Designing a minibinder against fungal FAM72

The target is Protein FAM72, from Fungi incertae sedis: MHHHFRSKTVCKLNCAHCDNSVCARGMKAMLLADTRIELYSTDVPPFSVQLVGEDYMTQNCQCKIRDVACLTCGNVLGYHITQPCQQCMEACNNGHLWMFHTEAVTSEERLDPEGMFVWWFL

The starting binder is: MSEEEERRLWREVDRAIERGVAEGLSSKETYREVRKILGDSPETREIRYRASKAIWRAKGLAPQ

In silico complex, binder last:
Amino acid sequence: MHHHFRSKTVCKLNCAHCDNSVCARGMKAMLLADTRIELYSTDVPPFSVQLVGEDYMTQNCQCKIRDVACLTCGNVLGYHITQPCQQCMEACNNGHLWMFHTEAVTSEERLDPEGMFVWWFL
Amino acid sequence: MSEEEERRLWREVDRAIERGVAEGLSSKETYREVRKILGDSPETREIRYRASKAIWRAKGLAPQ
Repeated sequence: MHHHFRSKTVCKLNCAHCDNSVCARGMKAMLLADTRIELYSTDVPPFSVQLVGEDYMTQNCQCKIRDVACLTCGNVLGYHITQPCQQCMEACNNGHLWMFHTEAVTSEERLDPEGMFVWWFL
Repeated sequence: MSEEEERRLWREVDRAIERGVAEGLSSKETYREVRKILGDSPETREIRYRASKAIWRAKGLAPQ
């Protein structure tokens, strides 16, 4: 992994369908089960979103998650990890419990000394 | 809305999702077609959630 500017990149995220602002501190994250899948994650609650549906468990570990949808347009943007499993708690996630699909959001990149790359087993 | 109207809307939405998958549209493009059918009013919010999740499942992008 290259540590240069990517490890310090923080993104403002908007819903890709309606442009509503949903997250001020999105950081790139990867699923360790499939490193080709990239997501944005954040350690702070996002805005203008709603948890929808019931908790469910992921395929690759024992985390419980709920889907997250845009309050404005209803598009599912990602998910919230409501109960991380021990394996994922040991990964480099630094409390990033909110995940966004890269196809569901648009991003505006910024440099931030607190930015970091995040990994999950999900 | 009535149950009959909701079923009619869902059939139309479901056909739009099937077309989007068959034509190789992205999740974003497919959901855009669904929004043309449903609009953005609060009355269709639950159907929009259902449709969005169905698109993600069809694309293999949502956790199962």

Every structure here is computed, and the effect of each replacement is inferred from those predictions, with nothing measured.

Q: The first parent is the starting binder, which has no reliable pose, so Arg48 in its third helix has no known partners. Would you expect R48A to push affinity up or down?

A: Down, by prediction. The variant has no reliable pose either, so contacts cannot explain the drop. The parent stays.

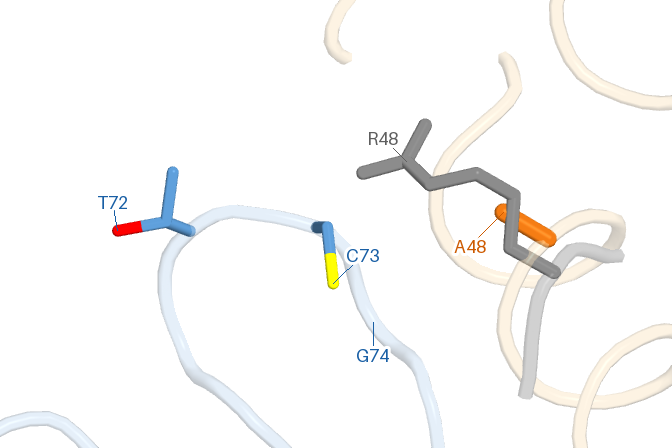
R48A near target Thr72, Cys73 and Gly74, with the old side chain gray, the new one orange and target residues blue, as in all the close-ups. Dashes in these pictures mark polar contacts in a single prediction; the text follows the consensus of the predictions, so the two can differ.

Q: Binder Tyr31, in the second helix, and Trp56, in the third, also have no assignable contacts. Is Y31F+W56R harmful or helpful to the modelled complex?

A: Helpful, and this variant becomes the parent. A credible pose appears, with Phe31 against target His17, Cys73 and Asn75. Arg56 lies along target Val76 and His101, hydrogen-bonds to His101 and forms a salt bridge with Glu103. Shedding a hydroxyl may ease packing at position 31, and arginine supplies a charge that tryptophan lacks, but the credit cannot be divided.

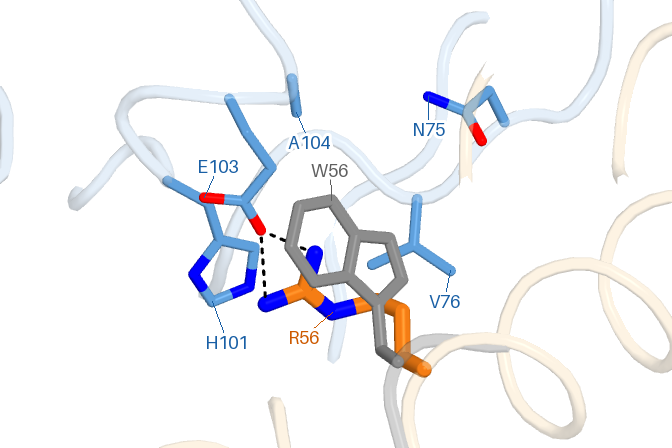
W56R among target Asn75, Val76, His101, Glu103 and Ala104.

Q: Binder Arg56 now engages target Val76, His101 and Glu103. Is R56V predicted to be a gain-of-affinity replacement?

A: No, predicted affinity falls sharply and the pose becomes uncertain. Valine is short and uncharged, so it probably cannot span the gap or replace the polar bonds. We keep the parent.

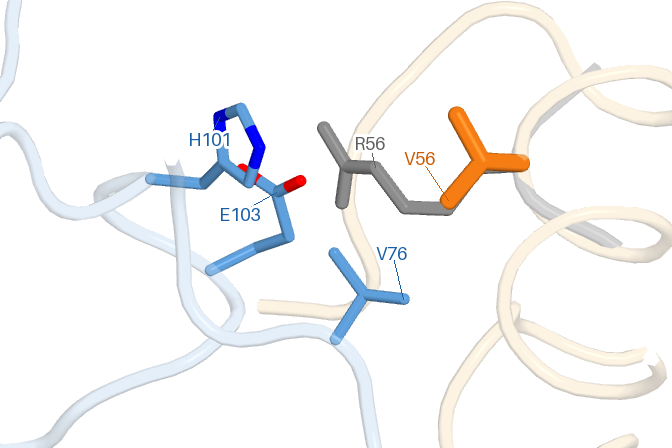
R56V drawn on the parent's pose, with target Val76, His101 and Glu103.

Q: Binder Phe31 touches target His17, Cys73 and Asn75, while Pro63, in the binder's tail, rests on target Tyr56, Ile65 and Tyr79. After F31A+P63L, how well should it bind?

A: Probably far less well, and the variant is dropped. No dependable pose remains. Alanine removes an aromatic surface and leucine gives up proline's rigidity; either could be responsible.

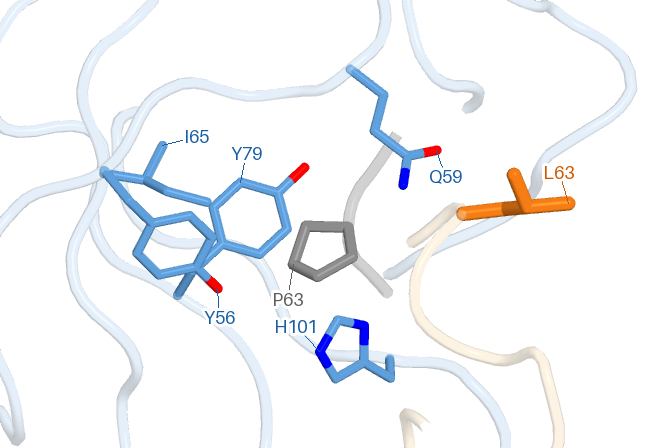
P63L drawn on the parent's pose, near target Tyr56, Ile65 and Tyr79.

Q: Binder Arg35, in the second helix, grazes target His17 and Cys73, and Leu61 in the tail touches target Glu103. Is the R35F+L61Q variant a stronger binder in the model?

A: Yes, it is predicted to be stronger and becomes the parent. Phe35 settles against His17 and Cys73, and Gln61 keeps the Glu103 contact. Binder Lys28 trades a hydrogen bond to the backbone of target Ala16 for packing against that residue and leaves His17, while Phe31 loses touch with Cys73. A ring may cover this patch better, and an amide may suit an acidic neighbour better than leucine does, but neither replacement is tested alone.

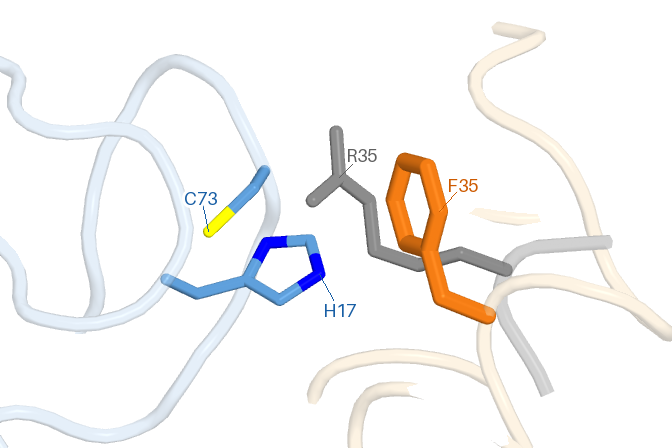
R35F beside target His17 and Cys73.

Q: Binder Arg48 lies against target Cys73 and hydrogen-bonds to its backbone, and Gln61 touches target Glu103. Does R48Q+Q61N improve predicted binding, or is it a liability?

A: It is a serious liability in the model, which cannot place the binder with confidence. Both side chains get shorter and may fall short of their partners. The parent stands.

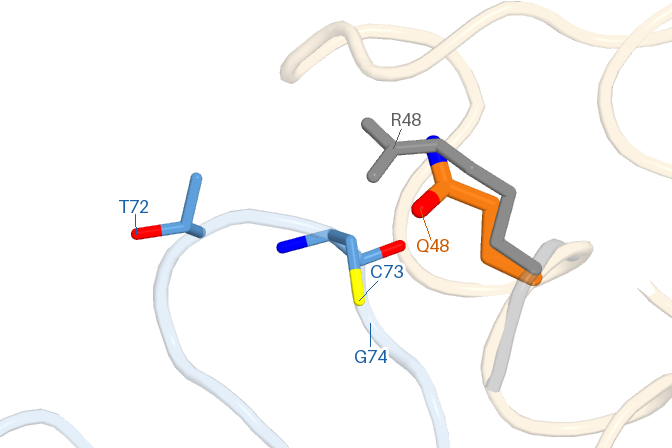
R48Q drawn on the parent's pose, with target Thr72, Cys73 and Gly74.

Q: Binder Arg45, early in the third helix, only brushes target Gln50 and Leu71. What is your view: does R45Y move affinity up or down?

A: Up, by a large predicted margin, making this the new parent. Tyr45 packs against target Gln50, Leu71 and Gly74, and hydrogen-bonds to Gln50 and the backbone of Cys70. Binder Pro63 also picks up target His101. Tyrosine seems to fit because it offers both a broad, rigid ring and a hydroxyl at its tip.

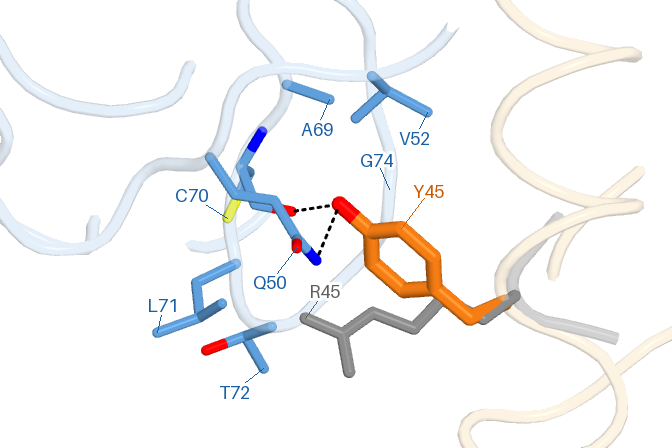
R45Y among target Gln50, Cys70, Leu71 and Gly74.

Q: Binder Ser52, in the middle of the third helix, sits against target Asn75 and Val76, hydrogen-bonding to Asn75 and the Val76 backbone. Is S52Q helpful or harmful to the predicted complex?

A: Very harmful, so Ser52 stays. The model no longer settles on a pose. Glutamine can form hydrogen bonds too, but is probably too bulky where the helix comes this close to the target.

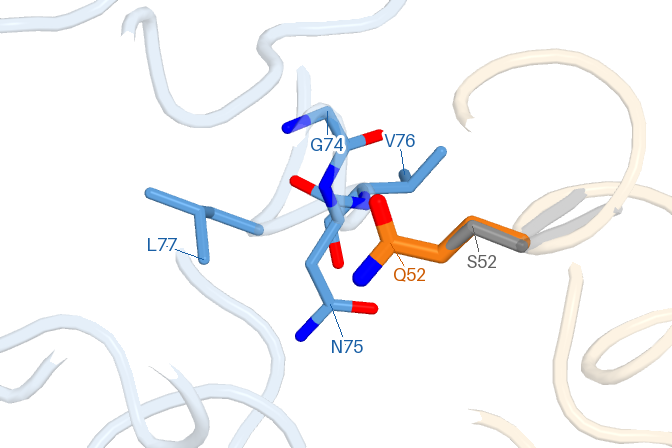
S52Q drawn on the parent's pose, with target Gly74, Asn75 and Val76.

Q: In this parent, binder Phe31 covers target His17, Cys73 and Asn75, and Arg56 holds target Val76, His101 and Glu103. Should F31S+R56F bring a gain in affinity?

A: No, it reduces predicted affinity and is not kept, although a pose survives. Ser31 only skims His17 and Asn75. Phe56 packs against target His101 and Ala104, without arginine's polar bonds.

Binder Ser27 gains a hydrogen bond to target Glu103, Phe35 reaches Asn75 and Lys53 meets Asp67. However, binder Arg48 loses its bond to the target's Thr72 backbone and its packing on Cys73, and Tyr49 loses its bond to Asp67. The new contacts apparently do not repay the losses.

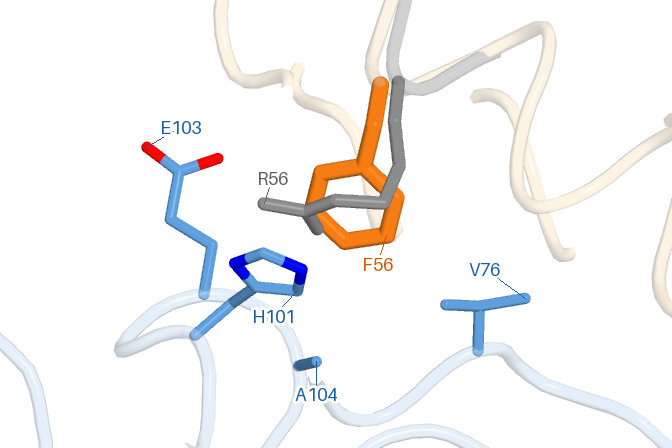
R56F with target Val76, His101, Glu103 and Ala104.

Q: Binder Arg32, in the second helix, lightly touches target His17, while Ser52 bonds to target Asn75 and Val76. How well is the binder expected to bind after R32H+S52N?

A: Probably much less well, with no trustworthy pose, and the parent is retained. Crowding at position 52 is a plausible cause, though this pair cannot establish it.

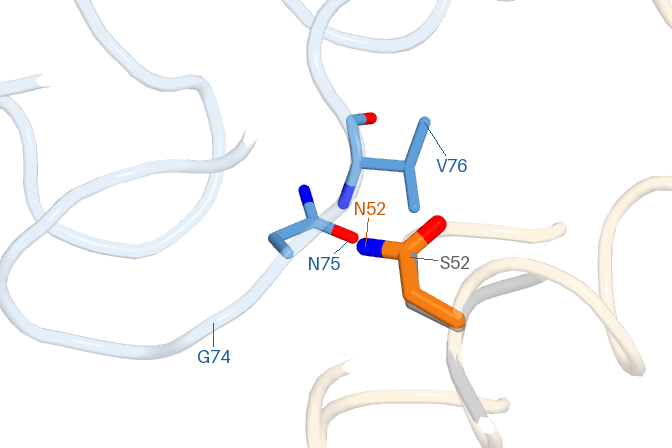
S52N drawn on the parent's pose, near target Gly74, Asn75 and Val76.

Q: Now take S52N alone, at the same contact with target Asn75 and Val76. Is this variant a stronger binder?

A: No, it is predicted to be far weaker and is discarded. The pose is again uncertain, so S52N does the damage without needing R32H. Both amides fail here, which suggests that serine's small size matters and polarity alone is not enough.

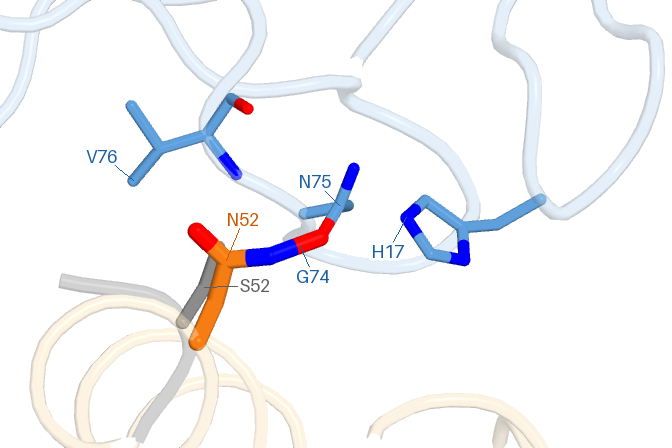
S52N with target His17, Gly74, Asn75 and Val76.

Q: Binder Phe31 meets target His17, Cys73 and Asn75. Arg48 packs against target Cys73 and bonds to the backbone of Thr72 and Cys73. Does F31S+R48I improve modelled binding, or is it a liability?

A: It is a major predicted liability, leaving no secure pose, and is set aside. Isoleucine's side chain cannot donate hydrogen bonds to the target's loop, and serine strips away a ring. Both may contribute.

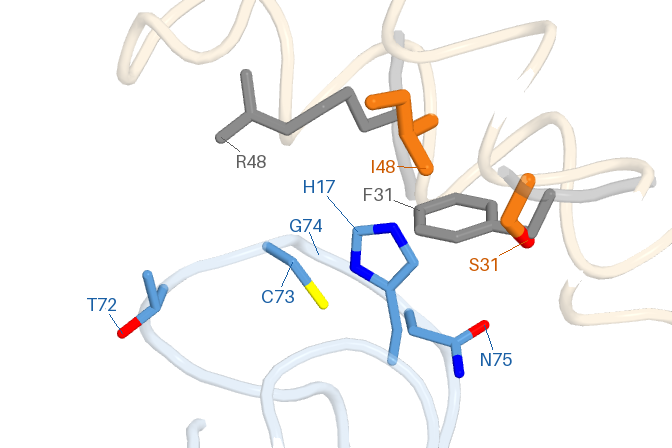
F31S+R48I drawn on the parent's pose, with target His17, Thr72, Cys73 and Asn75.

Q: Binder Arg48 grips the target backbone at Thr72 and Cys73, and Arg56 bonds to target His101 and Glu103. Which way do you think R48Y+R56K sends affinity?

A: Steeply down, the model says, and it offers no firm pose. Lysine keeps the charge, but neither new residue has arginine's flat guanidinium group with its several hydrogen-bond donors. That may be the cost at either site, and both arginines stay.

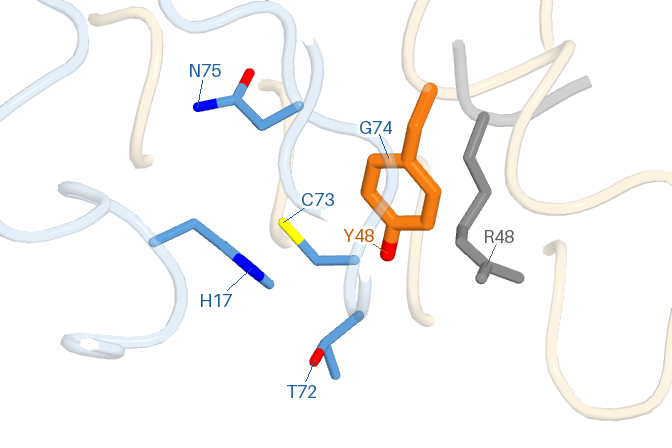
R48Y drawn on the parent's pose, near target Thr72, Cys73 and Gly74.

Q: Binder Tyr49, in the third helix, lies across target Val52, Gly53, Asp67 and Val76 and hydrogen-bonds to Asp67. Is Y49R harmful or helpful to the computed complex?

A: Strongly harmful, and the parent is unchanged. The binder adopts a different pose, in which Arg49 touches only target Gly74. Although arginine could in principle pair with Asp67, the ring's fit over the two valines seems to matter more.

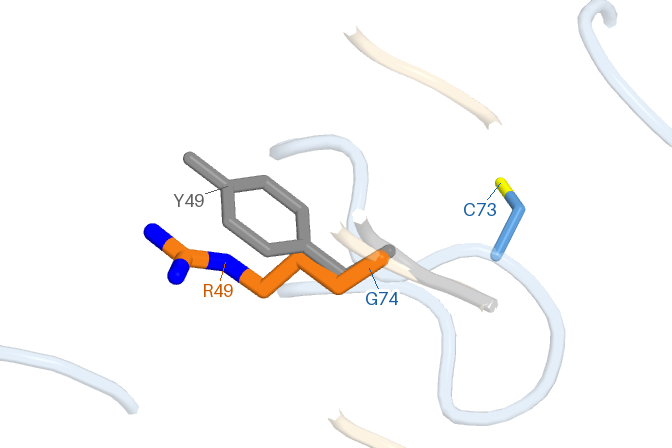
Y49R with target Cys73 and Gly74, the parent binder overlaid on the variant's pose.

Q: Binder Glu46, in the third helix, just reaches target Val52, while Tyr49 spans target Val52, Gly53, Asp67 and Val76. Is E46R+Y49D expected to raise affinity?

A: No, predicted affinity drops heavily, no convincing pose is found, and we leave the variant behind. Asp49 loses the ring and would put a negative charge near target Asp67. That is a likely cause, though E46R may share the blame.

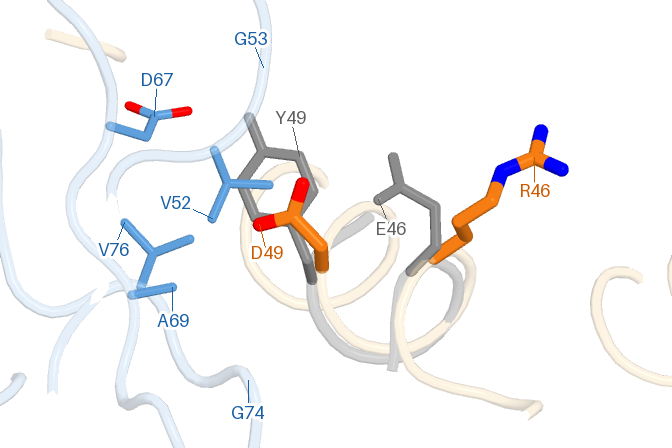
E46R+Y49D drawn on the parent's pose, with target Val52, Gly53, Asp67 and Val76.

Q: Binder Arg32 grazes target His17. Tyr45 packs against target Gln50, Leu71 and Gly74 and bonds to Gln50 and Cys70. After R32I+Y45H, how well should the binder bind?

A: Probably far less well than the parent, which we keep. The pose becomes unreliable. Histidine's shorter ring may miss the bonds that tyrosine makes, but the effect of R32I is not separated out.

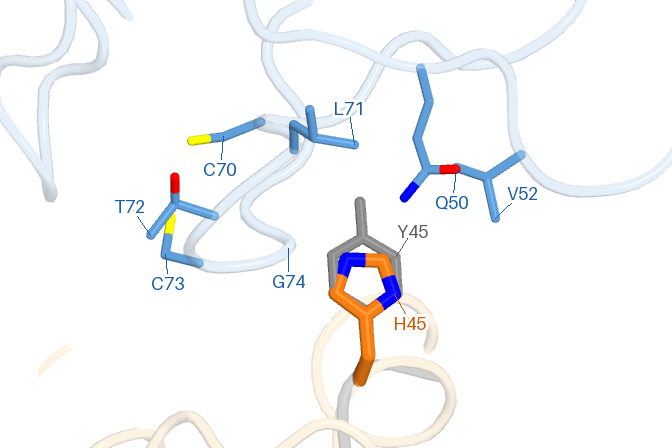
Y45H drawn on the parent's pose, near target Gln50, Cys70, Leu71 and Gly74.

Q: Consider again binder Arg56, with its contacts to target Val76, His101 and Glu103. Is the R56T variant a stronger binder?

A: No, it is a much weaker one by prediction, and is not carried forward. Thr56 makes no consistent contact with the target. Like valine, it is probably too short, and it lacks the charge.

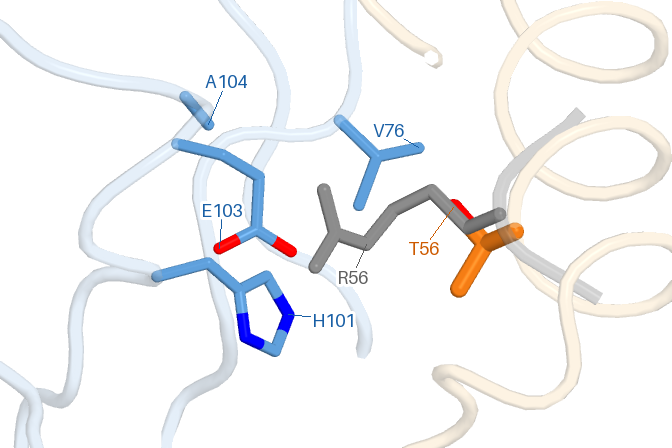
R56T with target Val76, His101, Glu103 and Ala104.

Q: At that same position facing target Val76, His101 and Glu103, does R56S improve predicted binding, or is it a liability?

A: It is a severe liability in the model, so Arg56 remains. Ser56 also finds no lasting partner, consistent with a site that calls for both reach and positive charge.

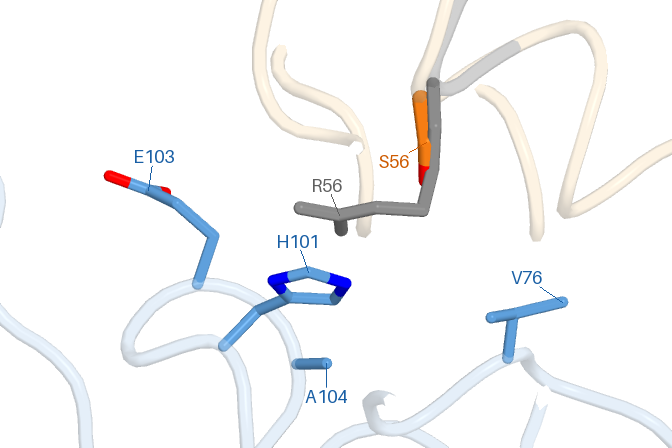
R56S with target Val76, His101, Glu103 and Ala104.

The best design overall carries Y31F+W56R+R35F+L61Q+R45Y. It has a confidently modelled interface and is predicted to bind far better than the start: MSEEEERRLWREVDRAIERGVAEGLSSKETFREVFKILGDSPETYEIRYRASKAIRRAKGQAPQ

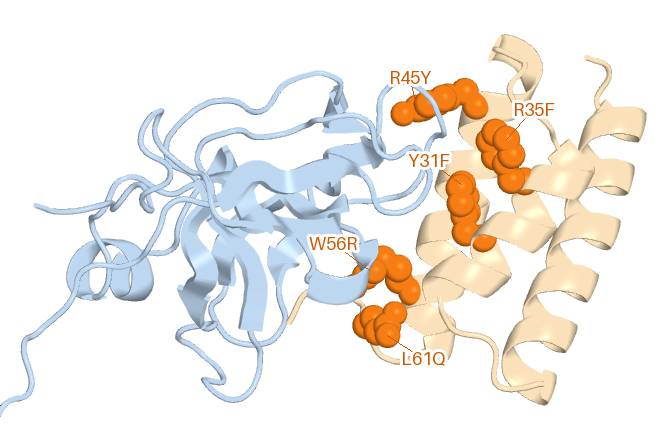
The whole final complex, with the target pale blue, the binder pale orange and side chains that differ from the start as orange spheres.

The predictions favor an interface carried by the binder's third helix. Position 45 suits a tyrosine that packs against target Leu71 and bonds to Gln50 and Cys70. Position 48 suits an arginine bonding to the target backbone at Thr72 and Cys73, and position 49 a tyrosine covering target Val52 and Val76 while bonding to Asp67. Position 52 calls for a small serine against target Asn75 and Val76, and position 56 for an arginine reaching target His101 and Glu103. Binder Lys53 adds a salt bridge to target Asp67 and a hydrogen bond to Tyr56, though it is never varied.

Around that helix, the models favor phenylalanines at binder positions 31 and 35 over target His17 and Cys73. In the tail, Gln61 meets target Glu103 and Pro63 rests on target Tyr56, Ile65, Tyr79 and His101. The unvaried Gln64 touches target Leu31 and Ile37 and bonds through its backbone to Asn60. Support for positions 31, 35, 61 and 63 comes only from paired replacements, so it is less certain.

The predictions argue against short side chains at binder position 56, larger amides at 52, a charged residue in place of the ring at 49, and giving up the arginine at 48.